The target was the arabinose operon regulatory protein from Pasteurellaceae, a member of the AraC family of transcription regulators.

Target sequence: MYKNLSLLSPTYPFDLEFIAGLTQCEKGNYLDSIVDRQQGMHGYMLQLTTFGRGSVFDGKHVFTAHRGQLLLFTPNAVQHYHRHPESQYWHYKWVYFQPNPKWNKWLNWSDMEEKIGRITISDDRYFQEISQLFSKIELELKSSKFFKEDIATSLLEYLLMKCISAEKIEVIPVIDQRILTVCDLILTNLAKNESLEAMAEKVFLSPSRLSHLFKQSLGISLVQWRELQRISESKKLLYFSNISISNIAKSLGYEDSLYFSKIFKKHTGLSPSEFRTLERRKDSEM

The starting binder was a helical minibinder of 65 residues: MEEIFEKMLKLFPEEVQEKIRKASEEEGKPMEKLLSDAGFQYGPSEEALKKLQELFKKLEEEKRR

In silico complex, binder last:
Amino acid sequence: MYKNLSLLSPTYPFDLEFIAGLTQCEKGNYLDSIVDRQQGMHGYMLQLTTFGRGSVFDGKHVFTAHRGQLLLFTPNAVQHYHRHPESQYWHYKWVYFQPNPKWNKWLNWSDMEEKIGRITISDDRYFQEISQLFSKIELELKSSKFFKEDIATSLLEYLLMKCISAEKIEVIPVIDQRILTVCDLILTNLAKNESLEAMAEKVFLSPSRLSHLFKQSLGISLVQWRELQRISESKKLLYFSNISISNIAKSLGYEDSLYFSKIFKKHTGLSPSEFRTLERRKDSEM
Amino acid sequence: MEEIFEKMLKLFPEEVQEKIRKASEEEGKPMEKLLSDAGFQYGPSEEALKKLQELFKKLEEEKRR
């Protein structure tokens, strides 16, 4: 019972349920002021510094946010920050979203002080990937597309996974490494209908232990999790390509395209054909 | 319209209000854009942000008329 009816949410730019943006603070401009929320906010604020330096107070200490600094302000974390006085600029991309227990597995970062998570991205290629995900979420949320919030939510989930993946720390996986290995195997080839038994063998578990541990770690079964990933990928293929519904289904491991359509409608409320048609009509009208 | 913008401005700290007015005069950016850019970033509370959201909804309704 955790579904937010995002299709019913206002399309106004200040939807406190899910919004994203870019703050380009420059010394003296109208964005060059202190953000000061001593009691924080109800939701999560995820930020990436893209240029310049920020000064952040977490309630105990002040630290500097440099290019590549991810910050995760969890619910009620102090939000007190401004452009670093010695820097001409501070640019950061951000996403604000409501708590969802399904996502807790991606929000438990190892460097968590005073309810603020920190991850530093040093690899420039990885930085560019994450920075582009922030921008894609913002663009999607600000569009007038019919499924913008569904697509933006899928991008947010991917962003959260990419952020915690950038953390090369062996100490903190809330999720057992063997479960992470199974997830990676599934994502590497979504089309493969590998059995529970085969997956369990690859990570040295019995099938029953894998099933239990997977559900305990991720909240849903391995089969259900794979199905969600396939539906998420199919939405992207429907929107960004002209590949036939039948070929999309085959590419994601569905032998029967009618069955694929049933599952897609179960998850989205529309058939794949209806989803593609509606998204393209709305996009071309805007 | 101008009245709605003044209501929106008063939801921000006074320092931010002055910076927004200055940017409107010097950079020629529409007040609506400046207020949107500053909105979520500088709201002092969730109550202020909800009021700002309400005022943007009113602004959009008036534009359709």

The site combined target strands, bearing I19, R37, M45, Y92, W94 and Y96, with target loops around F14 and Y30. Binder residues 40 to 42, on helix 3, sat at its center, flanked by helices 2 and 4. Each design edited the template, meaning the best design so far. All structures were computed, and every change in binding described here was a prediction rather than a measurement.

## Design 1: K19→W

K19→W, in helix 2, was disfavored by the calculation. The lysine had rested against target Y30 and hydrogen-bonded to S33 and the backbone of D32. With tryptophan, the binder could not be placed reliably, so the loss of these polar contacts was only a possible cause. K19 was kept.

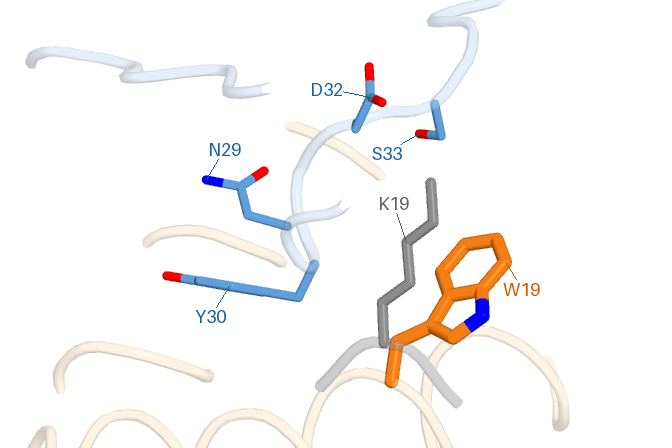
K19→W near target Y30, D32 and S33, with the old side chain gray, the new one orange and target residues blue. These views use one predicted model apiece and draw its polar contacts as dashes; the text goes by what most predictions agree on, which may be fewer bonds.

## Design 2: L35→Y, Y42→Q, E60→F

Together, L35→Y and Y42→Q in helix 3 and E60→F in helix 4 were predicted to be neutral, and none was retained. Binder Y35 only grazed target Y2. Q42 still hydrogen-bonded to the target loop but lacked the tyrosine's packing against S33, I34 and V35. Position 60 exchanged target Y12 for S9 and P10. The binder also shifted, and gains may have offset losses.

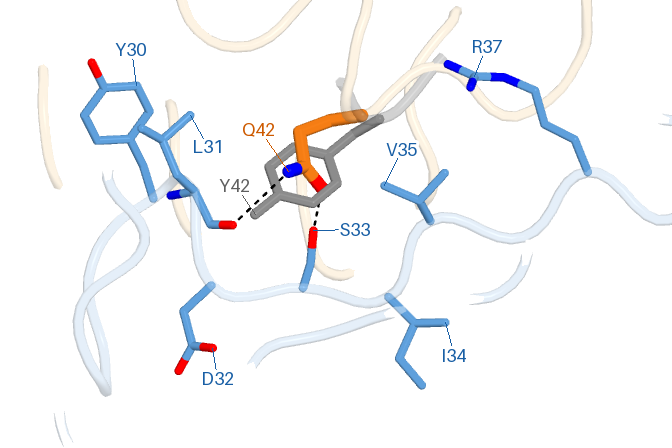
Y42→Q beside target residues Y30 to V35.

## Design 3: L49→W

The calculation was indifferent to L49→W in helix 4, so leucine stayed. The larger ring left target L16 and reached I19, R37, M41 and Y96, while binder F40 lost contact with target M41. Tryptophan appeared to redistribute packing rather than improve it.

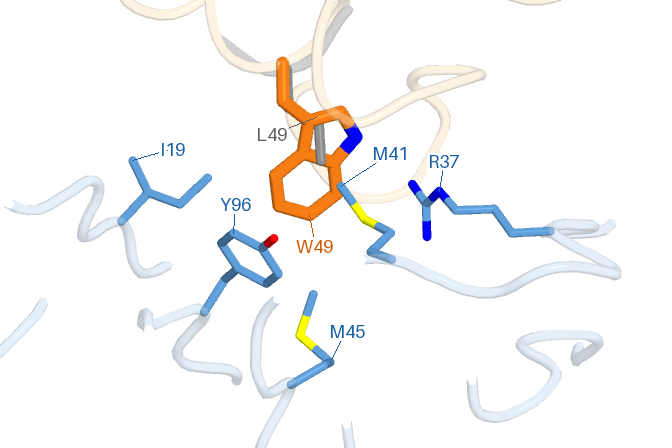
L49→W with target I19, R37, M41 and Y96, the old binder overlaid on the new pose.

## Design 4: Q41→N

Q41→N, in helix 3, was strongly favored by the calculation and gave the new template. Shorter by one methylene, asparagine kept the hydrogen bond and packing with target T23 and the backbone hydrogen bond to R37, but no longer reached V35 or Y92. These contacts did not explain so large a gain.

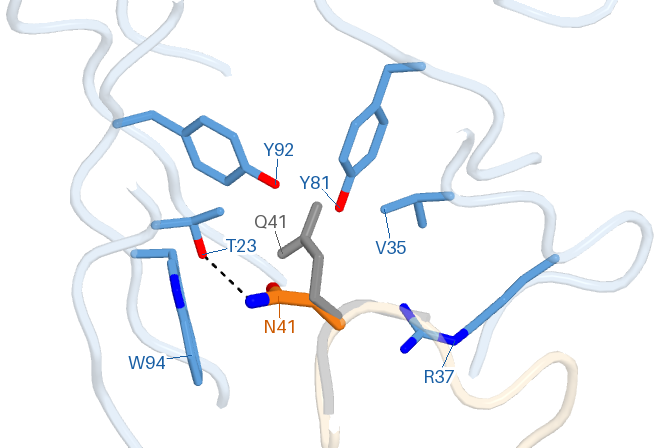
Q41→N among target T23, V35, R37 and Y92.

## Design 5: N41→Q, K50→R

The reversal N41→Q, combined with K50→R in helix 4, was predicted to be beneficial, and both were carried forward. Glutamine returned in a different arrangement, hydrogen-bonding to target Y81 and Y92 and lying against Y92 and W94 instead of T23. R50 touched target L16, as the lysine had. Neither edit could be credited alone, and the result did not show that glutamine itself was preferable to asparagine.

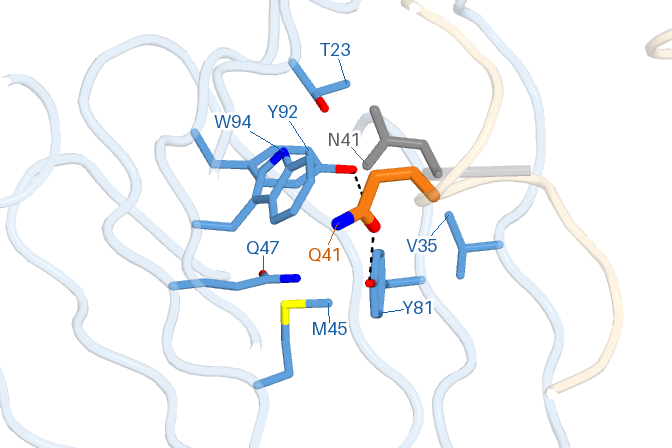
N41→Q among target T23, Y81, Y92 and W94.

## Design 6: F40→Y

F40→Y, in helix 3, was predicted to be strongly deleterious and was discarded. Phenylalanine had occupied a hydrophobic pocket formed by target F14, L16, I19, M41, M45, W94 and Y96. Tyrosine gained a hydrogen bond to the target D15 backbone but packed only against F14, I19 and W94. The binder shifted, and its Q41 lost bonds to target R37 and Y81. Burying a hydroxyl is costly, and satisfying this one probably drew the ring away from its nonpolar partners.

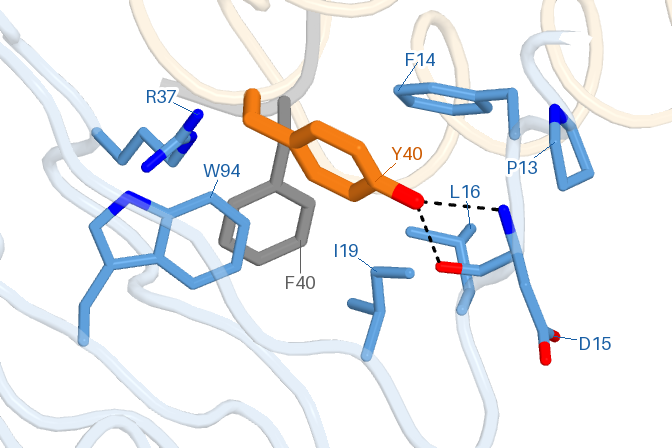
F40→Y with target F14, D15, I19 and W94.

## Design 7: E15→I

The calculation strongly disfavored E15→I in helix 2, leaving the template unchanged. Glutamate had only brushed target D32 and S33, yet the isoleucine variant had no dependable bound arrangement. Such faint contacts could not account for the size of the loss.

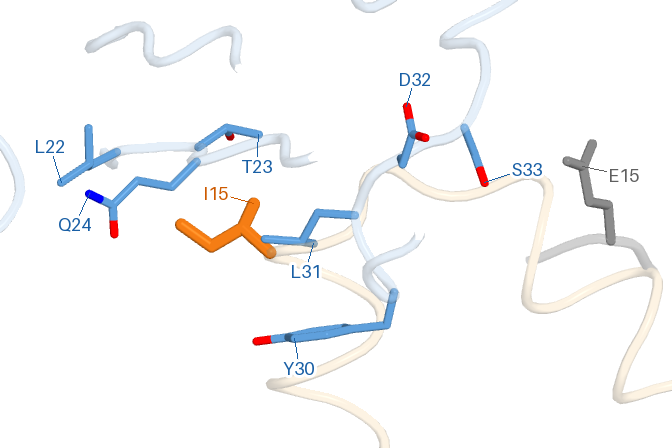
E15→I near target D32 and S33, the variant overlaid on the earlier pose.

## Design 8: Q41→W

Q41→W was strongly disfavored by the calculation, and glutamine remained. Tryptophan packed broadly against target V35, M45, Y81, Y92 and W94 and hydrogen-bonded to T23, but lost the bonds to Y81 and Y92. Asparagine had done well without those bonds, so excess bulk was the likelier problem.

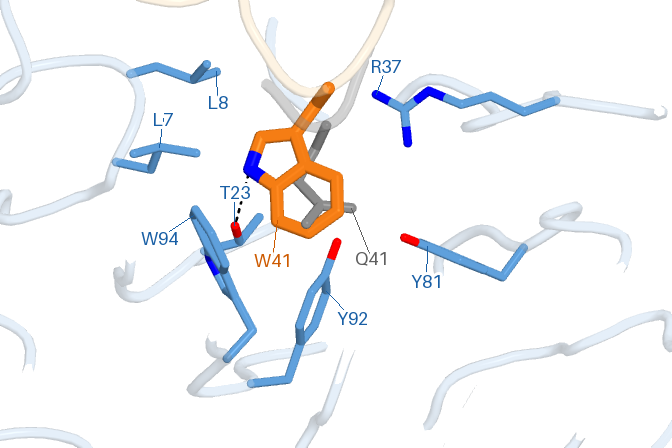
Q41→W among target T23, Y81, Y92 and W94.

## Design 9: K57→Y

In helix 4, K57→Y was predicted to be beneficial and entered the template. Lysine had scarcely reached target Y12, whereas tyrosine packed against it. An aromatic ring plausibly offered a better surface for its counterpart, although this contact did not persist in later models.

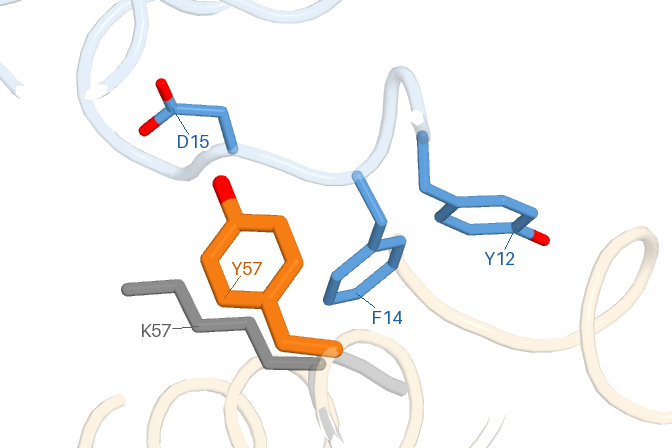
K57→Y near target Y12, F14 and D15.

## Design 10: Y42→F

The calculation disfavored Y42→F, and the template stood. Phenylalanine preserved the packing against target L31, S33, I34 and V35 but had no hydroxyl to bond to the L31 backbone. Binder K19 also lost its bond to target S33, and binder Q53 switched backbone partners from target L16 to F14. The lost polar contacts may have caused the decline.

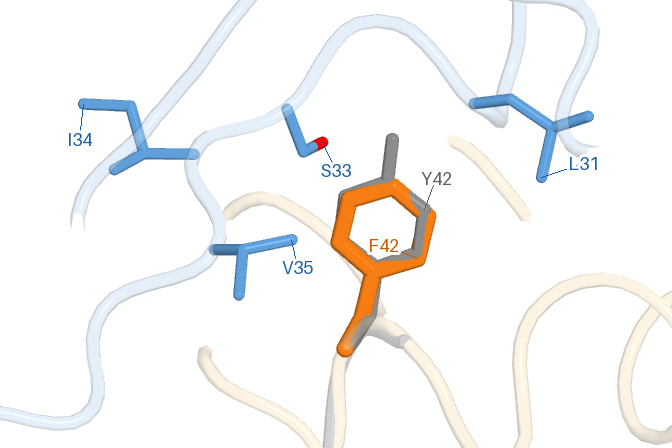
Y42→F with target L31, S33, I34 and V35, the old binder overlaid on the new pose.

## Design 11: F12→L, G39→A, Y42→F

The combination of F12→L, G39→A and Y42→F was favored by the calculation and became the template. Binder position 12, in a loop, made no lasting target contact before or after. In helix 3, A39 packed against target F14, which glycine had only skimmed, while F42 again lacked the bond to target L31.

Since Y42→F alone had been disfavored, the other edits apparently more than compensated. Alanine adds a methyl group and generally stabilizes helices relative to glycine, making it a plausible contributor, but its effect was never separated from that of F12→L.

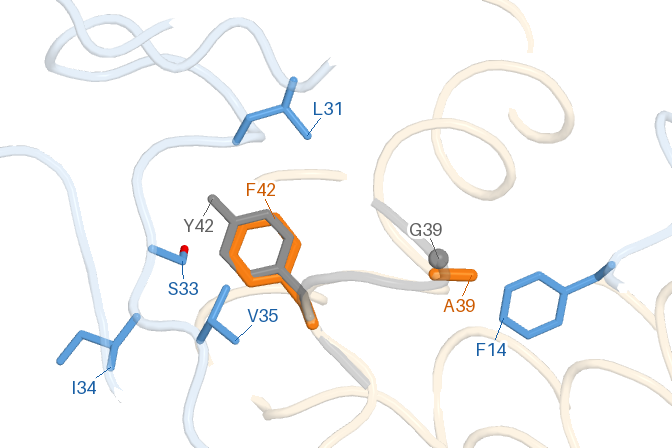
Y42→F and G39→A with target F14, L31, S33, I34 and V35, the old binder overlaid on the new pose.

## Design 12: D37→W, F42→V, Y57→I

D37→W, F42→V and Y57→I were jointly predicted to be strongly deleterious, and all were dropped. W37, in helix 3, lay against target L7, Y30 and L31 but lost aspartate's hydrogen bond to Y30. The small V42 hardly reached the surface that phenylalanine had covered. Neither residue at binder position 57 held a stable contact. The binder moved, and its Q41 lost bonds to target R37, Y81 and Y92. Disturbance of helix 3 seemed a likely cause, though no single edit could be blamed.

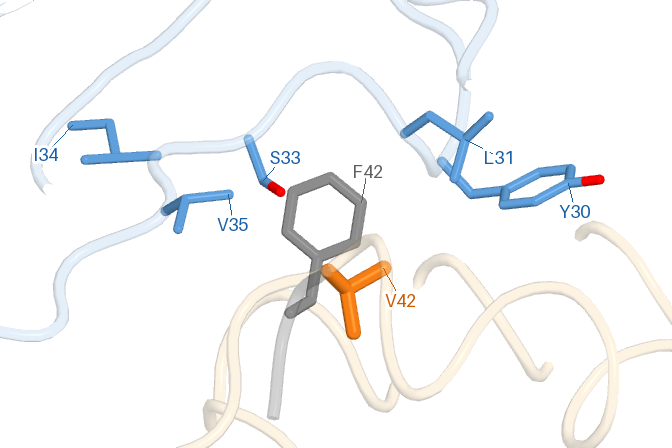
F42→V beside target Y30, L31, S33, I34 and V35.

## Design 13: Q41→V

Q41→V was predicted to be neutral and was not adopted. Valine retained the backbone bond to target R37 and packing against W94 while giving up the bonds to Y81 and Y92. This suggested that those side-chain bonds were dispensable when the residue stayed modest in size.

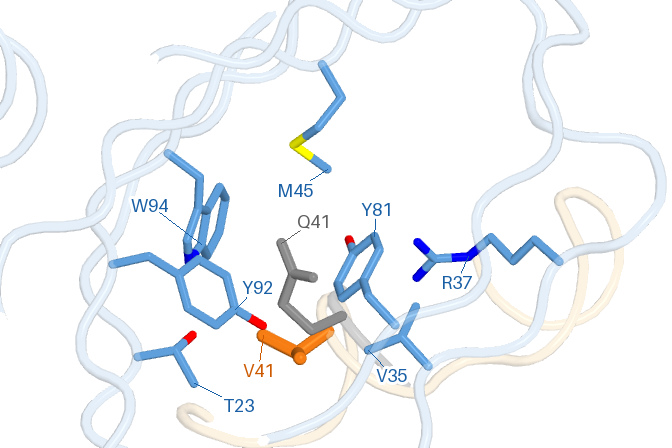
Q41→V among target R37, Y81, Y92 and W94.

## Design 14: E60→K

The charge reversal E60→K was neither favored nor disfavored, so glutamate stayed. It had lightly touched target T11, whereas lysine packed against target L278, close to the positively charged K282. Repulsion may have canceled any benefit from packing.

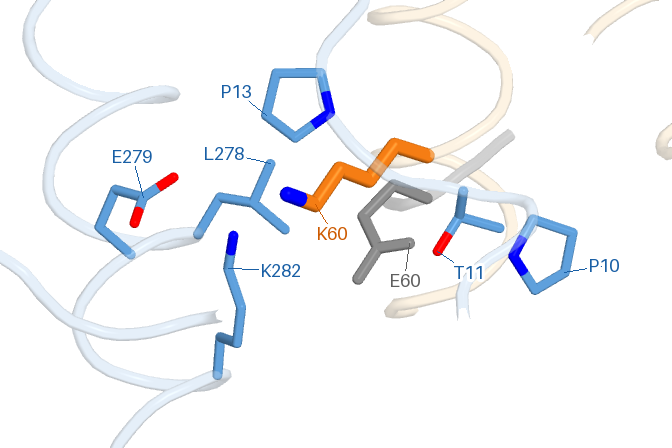
E60→K near target T11, L278 and K282.

## Design 15: R64→K

R64→K, near the end of helix 4, made no appreciable difference to the calculation and was set aside. The charge was conserved and neither side chain engaged the target consistently, which fitted a position outside the interface.

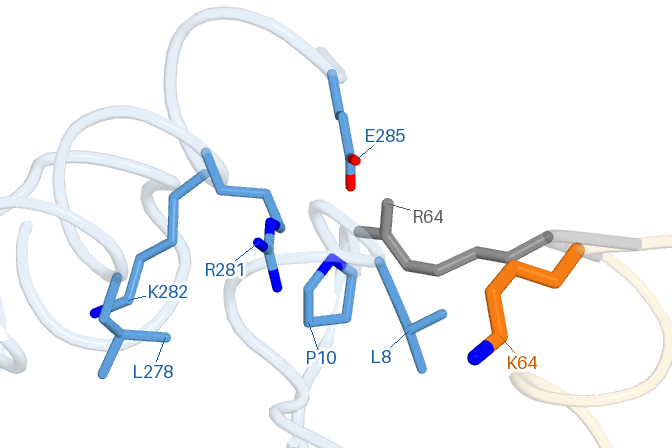
R64→K with target L278, R281, K282 and E285.

## Design 16: E54→Q, E61→S

E54→Q and E61→S, both in helix 4, were together predicted to be neutral, and the template was retained. Neither position had a persistent target partner before or after, although binder E60 regained packing against target Y12. These negative charges seemed to matter little.

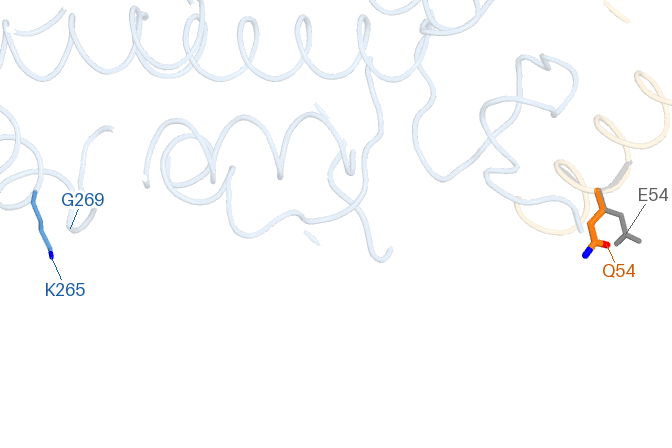
E54→Q with target K265 and G269.

## What the predictions favored

Design 11 was the best overall. It differed from the start by F12→L, G39→A, Y42→F, K50→R and K57→Y, was strongly favored over it by the calculation, and had a confidently predicted interface.

Final sequence: MEEIFEKMLKLLPEEVQEKIRKASEEEGKPMEKLLSDAAFQFGPSEEALRKLQELFYKLEEEKRR

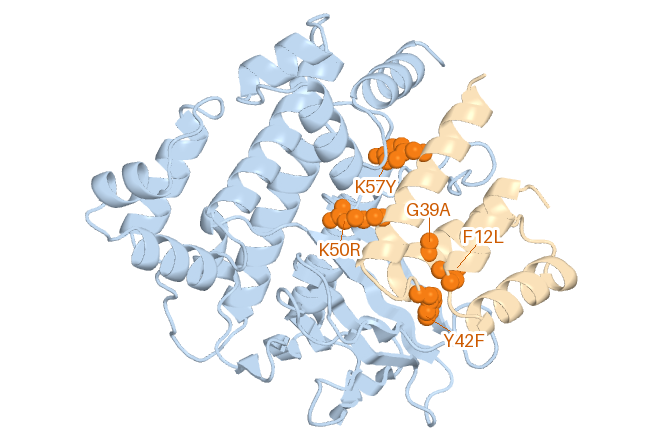
The final complex, with the target pale blue, the binder pale orange and side chains that differ from the start as orange spheres.

The predictions favored an interface centered on binder helix 3. Position 40 called for phenylalanine in the hydrophobic pocket, with the backbone of binder residues 40, 41 and 43 bonding to target R37. Position 41 accepted asparagine, glutamine or valine. An aromatic ring at 42 covered target L31 and S33 to V35, with tyrosine preferred in the only direct comparison, and alanine at 39 added contact with target F14.

On one flank, binder K19 and D37 supplied packing and hydrogen bonds around target Y30. On the other, binder L49, R50, L52, Q53 and F56 covered target F14 and L16, and tyrosine was preferred to lysine at 57.

The predictions argued against a hydroxyl at binder position 40, tryptophan at 19 or 41, and isoleucine at 15. They also cautioned against adding bulk simply to touch more of the target, since tryptophans at 41 and 49 both broadened their packing without improving predicted binding.